# Minibinder substitutions against a Myxococcota cyclic nucleotide-binding domain-containing protein

The target is a cyclic nucleotide-binding domain-containing protein from Myxococcota.

Target sequence: MISTVERVLFLKGVDFFTEIPSELLVSVARLAVEERFDTGAVVLREGDEGDCLYLVVEGRVAVVFEGREVAHLGPKECIGEMSLLDAEPRSATVVASDPTLCLRVDREPFHDLLAEHPELARGLISVLSRRLRTMLRDQRQTLV

Starting binder sequence: MISPEMRDRFRRLFRIADYFLRDLRRRYRRRRSAGIARLYRIVKALKRKFQRKFARLLRSSSDDSEEVADEFEEALLSILAAIDNVD

Structure prediction before any mutation:
Amino acid sequence: MISTVERVLFLKGVDFFTEIPSELLVSVARLAVEERFDTGAVVLREGDEGDCLYLVVEGRVAVVFEGREVAHLGPKECIGEMSLLDAEPRSATVVASDPTLCLRVDREPFHDLLAEHPELARGLISVLSRRLRTMLRDQRQTLV
Amino acid sequence: MISPEMRDRFRRLFRIADYFLRDLRRRYRRRRSAGIARLYRIVKALKRKFQRKFARLLRSSSDDSEEVADEFEEALLSILAAIDNVD
């Protein structure tokens, strides 16, 4: 079982949480639940309600879209974080490629934390803003 | 007598304290801040304190090991927050 302080150190290395103060990461770490997936287990299914995110601690997952593996995610990568924020259905299926350990953060406790701590929301906005600028730069390079 | 699981928990907590000491030493080499030096001494003193408490738990039939581990972990969390704010 991963200790709270180990979870906080892990969360500090996850891109989605990079702008979040450590004292709030303690709260996120305490909400998280360990979940293990055997090889071949479905972590997220396309079209399902987005009720949690997963953080890969160990192992590897594959993102499957239209029957094809389109991406692989490993340690310190986040799965399903957008559904937590916008409540949209899962946009792809995610399957464990290896035996995988995740930390699961449920939507409702996370939303309660957002309501209590506006600085958490500001941190997430900063991360999303950076991601958007990166995507726009990459898209421009592709179109040119 | 401490369970193997609790011994592993203490081992991990000590490894985290050692990680903080290495991180603070690295930061001090880049910037020779009195605040960084003080945090280093605090973590070192904390590590010694819990090494002594752990040694007593290994000799004792007392069942306080979880409380001691919780105390150590809370102290490490406080240090982590302090490290974030040290300039």

All structures and binding outcomes here are computational predictions, and none has been measured.

## Binder helices 1 and 3

The first mutant combines Ile16Val in binder helix 1 with Ala81Val in helix 3, and it far outperforms the starting design in silico. The shorter Val16 keeps its packing against target Val5 and Leu9 but gives up target Glu6. Ala81 only grazes target Ser22, whereas Val81 rests against both Ser22 and Glu23. Elsewhere, binder Glu73 loses a hydrogen bond to target Ser3, and binder Leu80 leaves target Lys12. Trimming one side chain while enlarging the other may seat the helices better, although neither substitution can be credited alone. This mutant becomes the template, the design on which further substitutions are made.

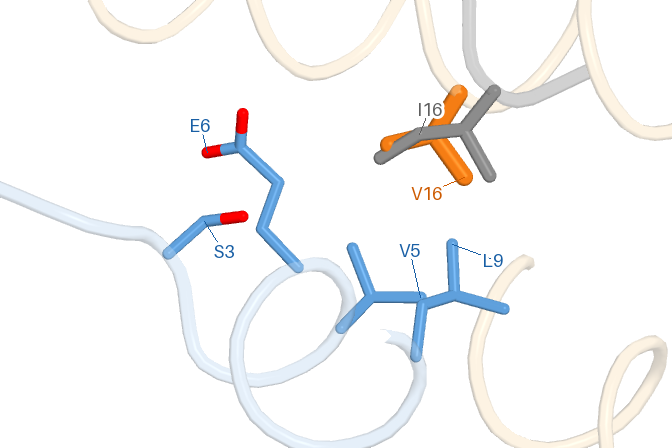
Ile16Val beside target Ser3, Val5, Glu6 and Leu9, with the old side chain in gray, the new one in orange and target residues in blue. The close-ups each come from a single predicted structure, whose polar contacts are dashed; the discussion ignores those that don't recur across predictions.

Glu73Phe, in helix 3, is expected to hurt greatly. In the template, Glu73 lies against target Ser3, Thr4 and Val5 and hydrogen-bonds to the backbone of the latter two. They begin a helix, where exposed backbone amides suit a carboxylate. Phenylalanine cannot cap a helix this way, which may be why the mutant cannot be placed reliably on the target. The template keeps Glu73.

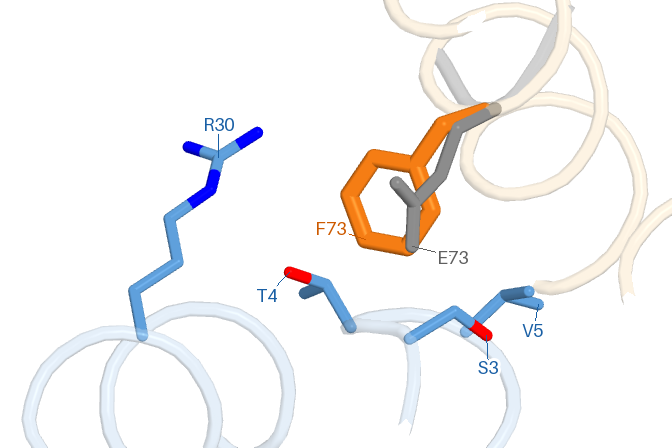
Glu73Phe, overlaid on the template's pose, with target Ser3, Thr4, Val5 and Arg30.

Leu13Arg, in helix 1, performs about level with the template in silico. Leu13 only skims target Ser3 and Val5, and arginine skims Ser3 alone, while binder Leu76 gains contact with target Val5. Neither side chain at position 13 appears to contribute much, and the substitution is not kept.

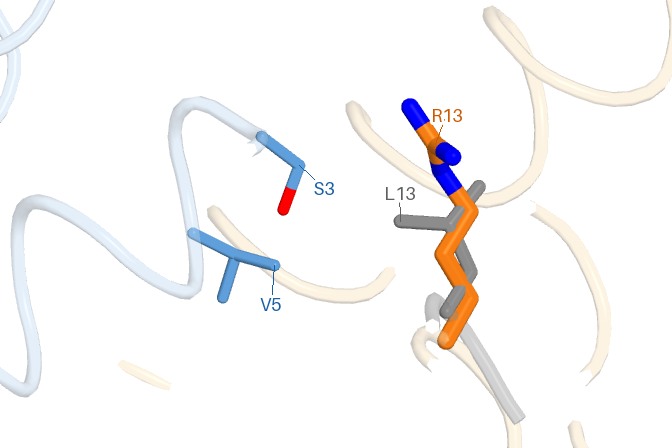
Leu13Arg with target Ser3 and Val5.

Pairing Arg12Leu with Leu13Phe in helix 1 is expected to make little difference. Leu12 still touches target Glu6 but cannot form arginine's salt bridge, while Phe13 makes fuller contact with target Val5. Binder Leu80 regains target Lys12, and binder Asp84 adds a hydrogen bond to the target Ser22 backbone, but binder Glu73 and Leu77 lose packing with target Ser3 and Val26, respectively. Gains and losses may cancel, and the template is unchanged.

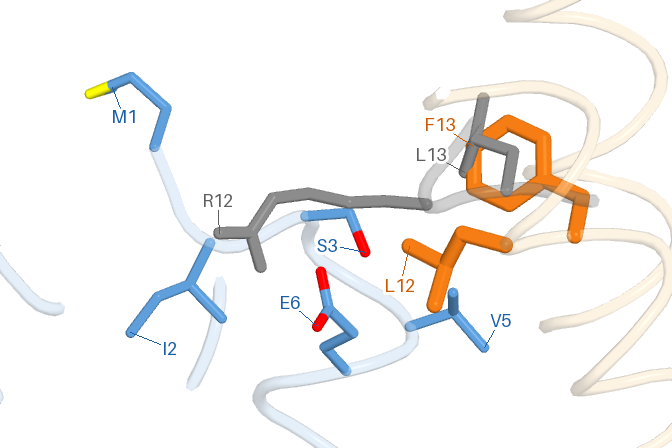
Arg12Leu and Leu13Phe with target Met1, Ile2, Ser3, Val5 and Glu6.

With Arg12Asn and Glu73Phe together, the binder is far less likely to bind, by the model. No dependable bound arrangement emerges. The pair removes the side chains that form the salt bridge to target Glu6 and the hydrogen bonds to the target Thr4 and Val5 backbone. Glu73Phe causes a large drop alone, so the mutant says little about Asn12, and it is set aside.

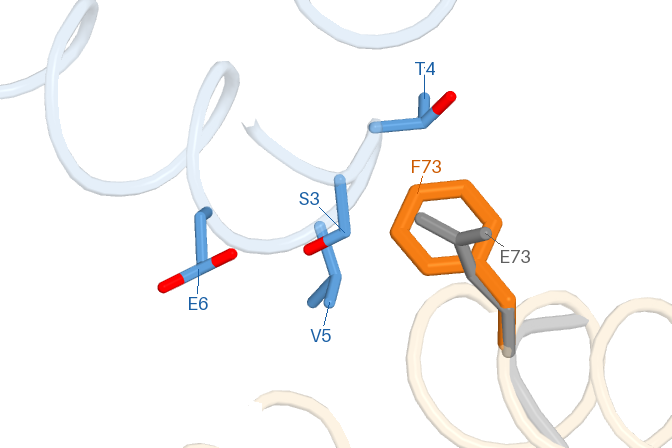
Glu73Phe in the double mutant, overlaid on the template's pose, with target Ser3, Thr4, Val5 and Glu6.

## Helix 1 beside the target's N-terminus

Arg9Tyr, early in helix 1, outperforms the template in silico. Arg9 has no consistent partner on the target, whereas tyrosine lies against target Ser3. Binder Leu76 also comes into contact with target Val5. A rigid, flat ring plausibly covers this loop better than a flexible, charged chain does. Tyr9 is carried forward.

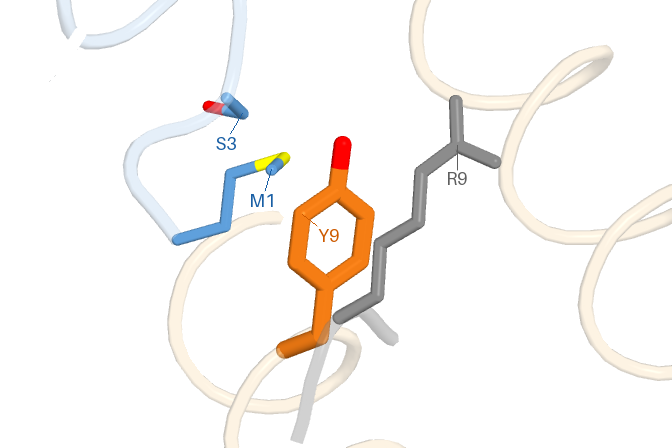
Arg9Tyr with target Met1 and Ser3.

Leu13Tyr and Phe20Leu, both in helix 1, are together expected to help. Tyr13 turns glancing contacts with target Ser3 and Val5 into steady packing, while Leu20 gives up phenylalanine's faint contact with target Val5 and Leu9. Binder Tyr9 and Asp84 gain hydrogen bonds to the backbone of target Met1 and Ser22, respectively, and binder Leu77 reaches target Val8. Packing is lost between binder Glu73 and target Ser3, and between binder Leu76 and target Val5. The larger ring at 13 may fill a gap, or the smaller residue at 20 may let the helices settle; their shares cannot be separated. Both enter the template.

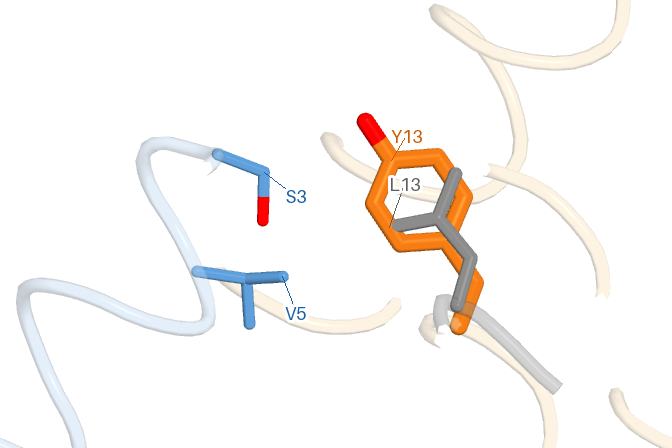
Leu13Tyr with target Ser3 and Val5.

## Along helices 3 and 1

The helix 3 mutant carrying Leu77Tyr and Asp84Gln underperforms by a wide margin in silico. Leu77 normally nestles among target Thr4, Val5 and Val8, while Asp84 forms a salt bridge with target Lys12 and hydrogen bonds with target Ser22. Tyrosine may be too bulky for the first site, and glutamine lacks the charge for the second. The mutant's position on the target is too uncertain to check either idea, and neither substitution is kept.

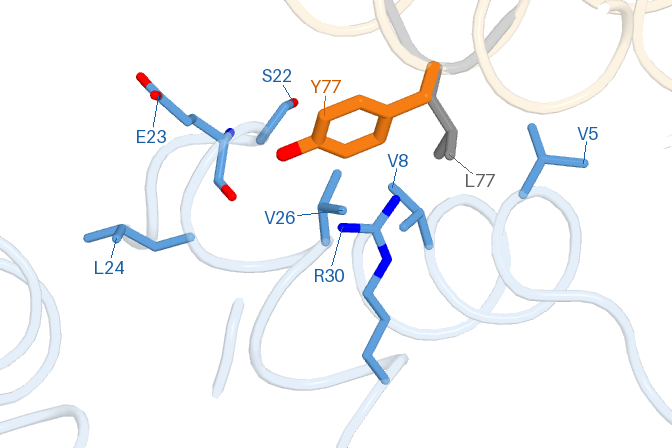
Leu77Tyr, overlaid on the template's pose, with target residues including Val5, Val8, Ser22 and Val26.

Leu21Arg, in helix 1, leaves the design about as likely to bind, by the model. Neither side chain engages the target steadily, and the loss of contact between binder Leu77 and target Val8 carries no evident cost. The template retains Leu21.

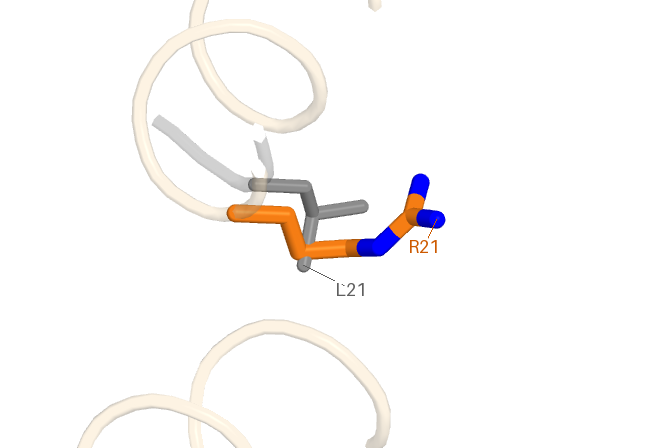
Leu21Arg, with no target residue near enough to be drawn.

Arg12His, in the same helix, is expected to hurt substantially. In this template, Arg12 both forms a salt bridge with target Glu6 and hydrogen-bonds to the target Met1 backbone. Histidine, shorter and mostly neutral, touches Glu6 and hydrogen-bonds to it but makes neither of those links. Binder Tyr9 also loses its hold on target Met1 and Ser3, which suggests that Arg12 and Tyr9 now work as a unit. That could explain why Arg12Leu is tolerated alongside Leu13Phe in the earlier template, which lacks Tyr9. Arg12 stays.

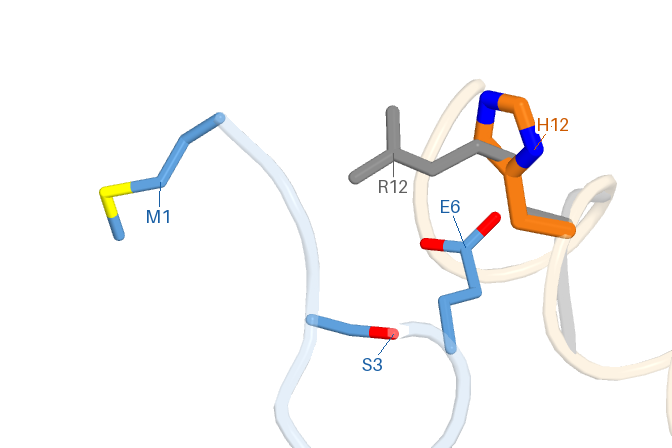
Arg12His with target Met1, Ser3 and Glu6.

Combining Arg12Met with Leu77Ile makes binding much less likely, by the model. Met12 keeps only packing against target Glu6, and binder Tyr9 again parts from target Met1 and Ser3. Ile77 still meets target Thr4 and Val5 but trades Val8 for Val26. The helix 1 losses resemble those of Arg12His and could account for the drop, so the effect of isoleucine remains open. The template stands.

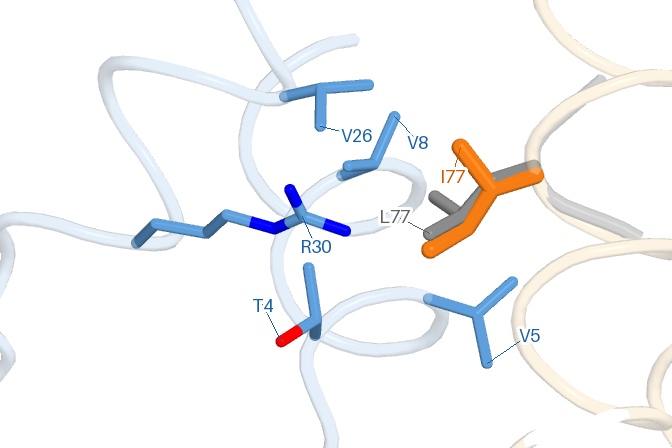
Leu77Ile with target Thr4, Val5, Val8, Val26 and Arg30.

## The rim of the interface and the scaffold behind it

Ser61Asp, in a binder loop, is expected to be neutral. Neither residue makes steady contact with the target, so the added negative charge has no evident partner there. The substitution is not adopted.

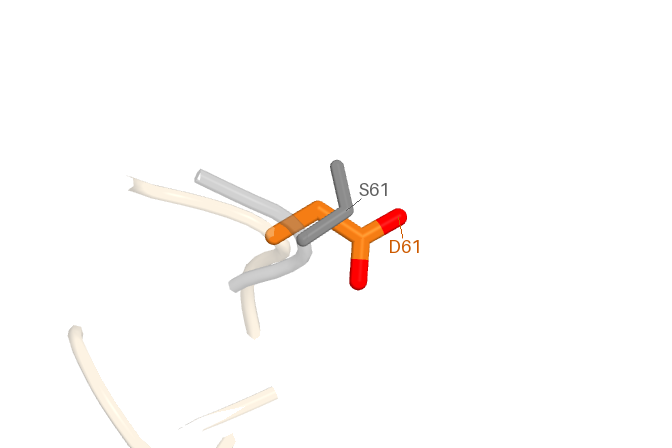
Ser61Asp, with no target residue within drawing range.

Met1Ser, at the binder's own N-terminus, roughly matches the template in silico. This loop position has no lasting target contact with either a long hydrophobic side chain or a small polar one. The binder keeps its methionine.

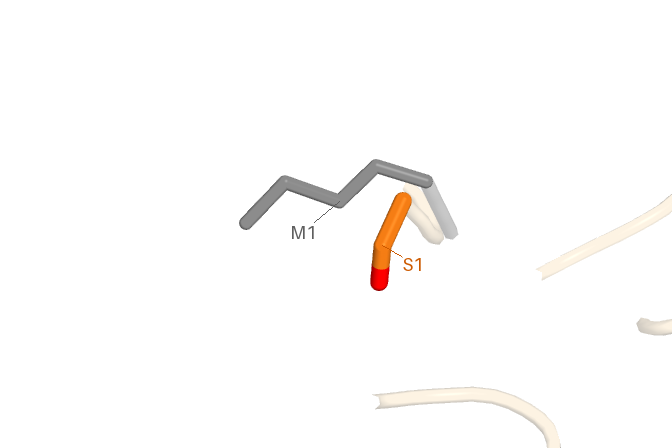
Met1Ser on the binder, with no target residue close enough to show.

Tyr19Phe, in helix 1, is expected neither to help nor to hurt. Both rings lean on target Leu9, which suggests that the contact depends on the aromatic surface and has no need of the hydroxyl. Tyr19 remains in the template.

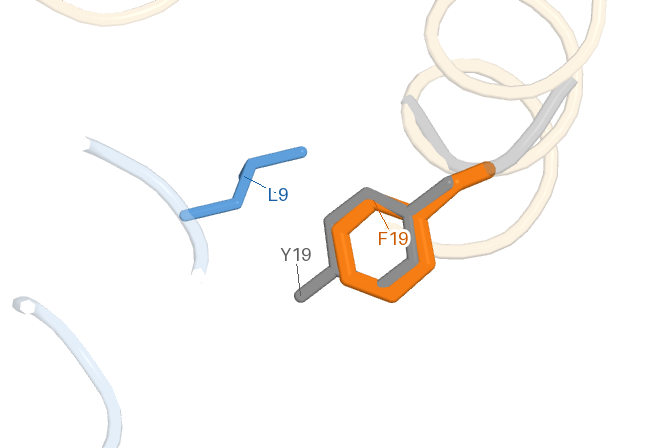
Tyr19Phe with target Leu9.

Leu46Val, in helix 2, leaves predicted binding essentially unchanged. Neither residue holds a contact with the target. Binder Leu77 slips away from target Val8, again without apparent penalty, and the substitution is not carried forward.

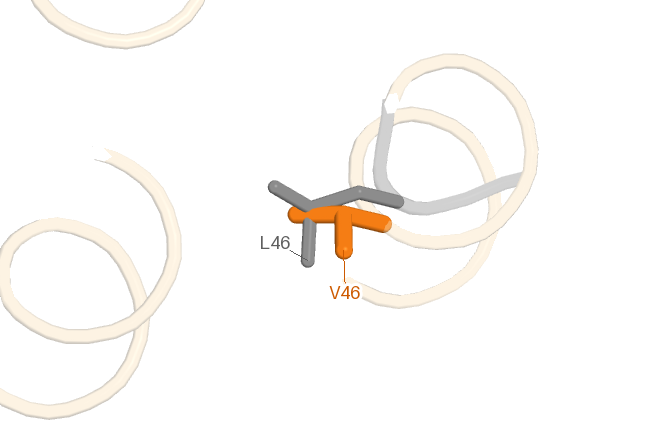
Leu46Val, with no target residue near enough to appear.

## The target-facing sides of helices 1 and 3

Tyr19Glu in helix 1, together with Leu77Tyr in helix 3, strongly underperforms the template in silico. The model finds no trustworthy placement for this mutant. Glutamate puts a charge where a ring covered target Leu9, and tyrosine brings bulk and a hydroxyl to the site formed by target Thr4, Val5 and Val8. Either could disrupt this largely nonpolar patch. Both mutants containing Tyr77 fare badly, but each has a second substitution, so its role is only suspected. The template is retained.

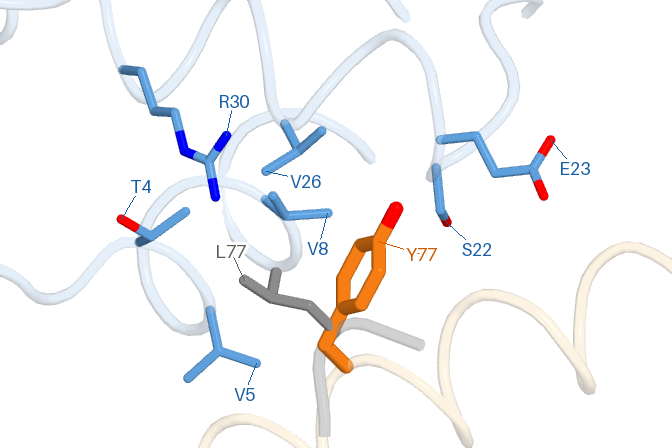
Leu77Tyr with target residues including Thr4, Val5, Val8 and Val26.

Glu73Asp and Asp84Phe, both in helix 3, are jointly expected to hurt severely. Aspartate keeps the charge at 73 but is one methylene shorter; it retains the hydrogen bond to the target Val5 backbone while losing the one to Thr4 and the packing on both. Phe84 lies against target Val8, Lys12 and Ser22 but forfeits the salt bridge and hydrogen bonds. Binder Tyr9 shifts its packing from target Ser3 to Met1, and binder Leu76 gains target Val5. The new packing apparently cannot replace the lost polar contacts, though the cost cannot be divided between the sites. Neither substitution is kept.

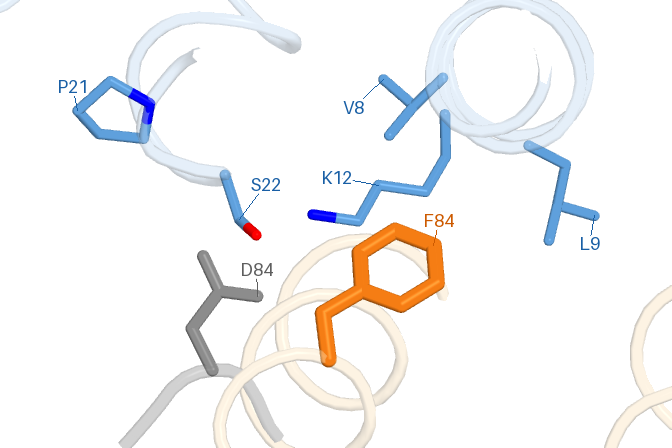
Asp84Phe with target Val8, Leu9, Lys12, Pro21 and Ser22.

A mutant with Tyr9Phe and Arg12Glu in helix 1 is less likely to bind, by the model. Phe9 still covers target Ser3 but has no hydroxyl for the target Met1 backbone. Glu12 also lacks arginine's bond to that backbone, and it sets a negative charge beside target Glu6. The drop is nevertheless smaller than with Arg12His, so charge alone does not explain position 12; keeping a ring on target Ser3 may soften the loss. The template keeps Tyr9 and Arg12.

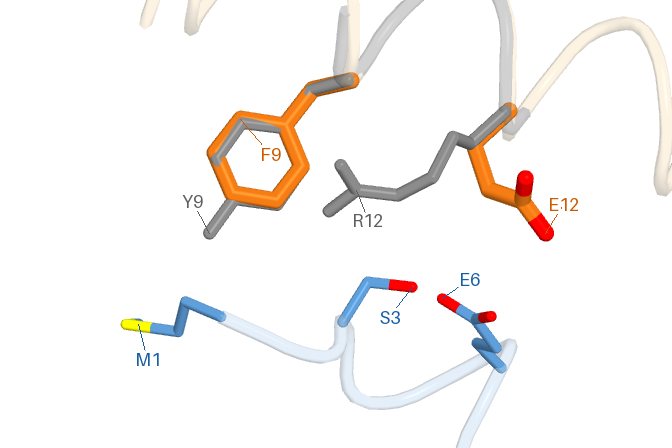
Tyr9Phe and Arg12Glu with target Met1, Ser3 and Glu6.

Leu76Thr with Val81Ile, in helix 3, underperforms in silico. Thr76 meets target Val5 more fully than leucine does, and Ile81 keeps valine's contacts with target Ser22 and Glu23. Binder Glu73 gains a hydrogen bond to target Thr4, while binder Tyr9 loses its bond to target Met1 and binder Leu77 leaves target Val8. These mixed changes do not clearly explain the result, although threonine's low helix propensity or isoleucine's extra bulk may contribute. The mutant is set aside.

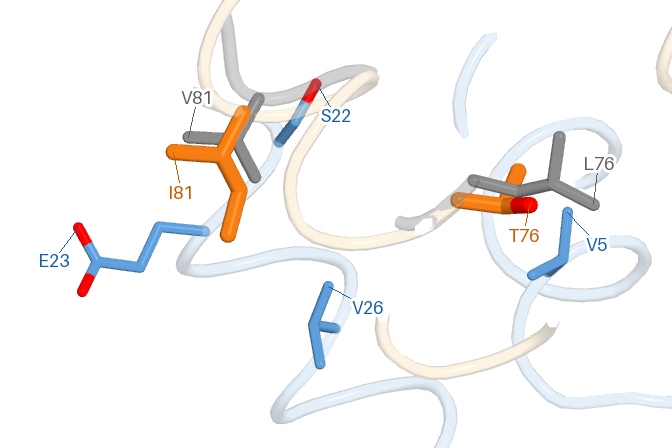
Leu76Thr and Val81Ile with target Val5, Ser22, Glu23 and Val26.

## The interface as a whole

The best design carries Arg9Tyr, Leu13Tyr, Ile16Val, Phe20Leu and Ala81Val. It far outperforms the starting binder in silico, and its interface is predicted with confidence.

Final binder sequence: MISPEMRDYFRRYFRVADYLLRDLRRRYRRRRSAGIARLYRIVKALKRKFQRKFARLLRSSSDDSEEVADEFEEALLSILVAIDNVD

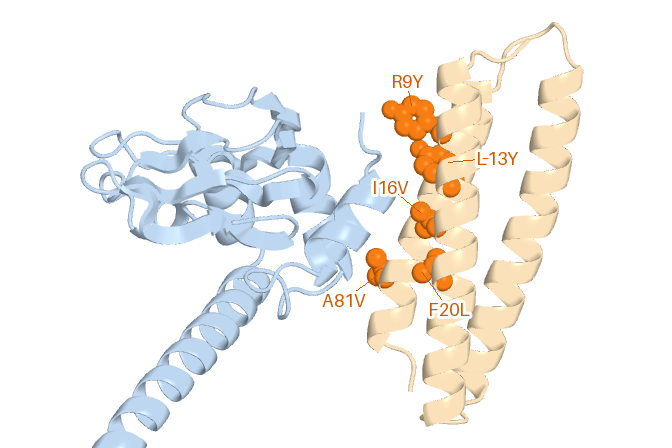
The final complex, with the target in pale blue, the binder in pale orange and side chains that differ from the start as orange spheres.

The predictions favor a binder that covers target Val5, Val8 and Leu9 with moderately sized hydrophobic side chains, here Val16, Leu77 and Leu80, and sets Val81 against target Ser22 and Glu23. Aromatic rings suit the edges: binder Tyr9 and Tyr13 around target Ser3, and either tyrosine or phenylalanine at 19 over target Leu9. Of the five retained substitutions, only Arg9Tyr is shown to help on its own.

Around this patch, the model prefers charged side chains with the reach to make specific bonds. Binder Glu73 caps the target helix at Thr4 and Val5, and binder Arg12 links target Glu6 and Met1, especially once Tyr9 is present. Binder Asp84 engages target Lys12 and Ser22, though it is varied only in pairs, and binder Glu74 forms a salt bridge with target Arg30 whose importance is untested.

The predictions argue most directly against phenylalanine at 73 and histidine at 12. Paired substitutions also caution against shortening Glu73, removing the charge at 84, placing an acid at 12 or 19, putting tyrosine at 77, or combining Thr76 with Ile81. The substitutions tried at binder positions 1, 21, 46 and 61, which make no steady target contact, offer no predicted gain.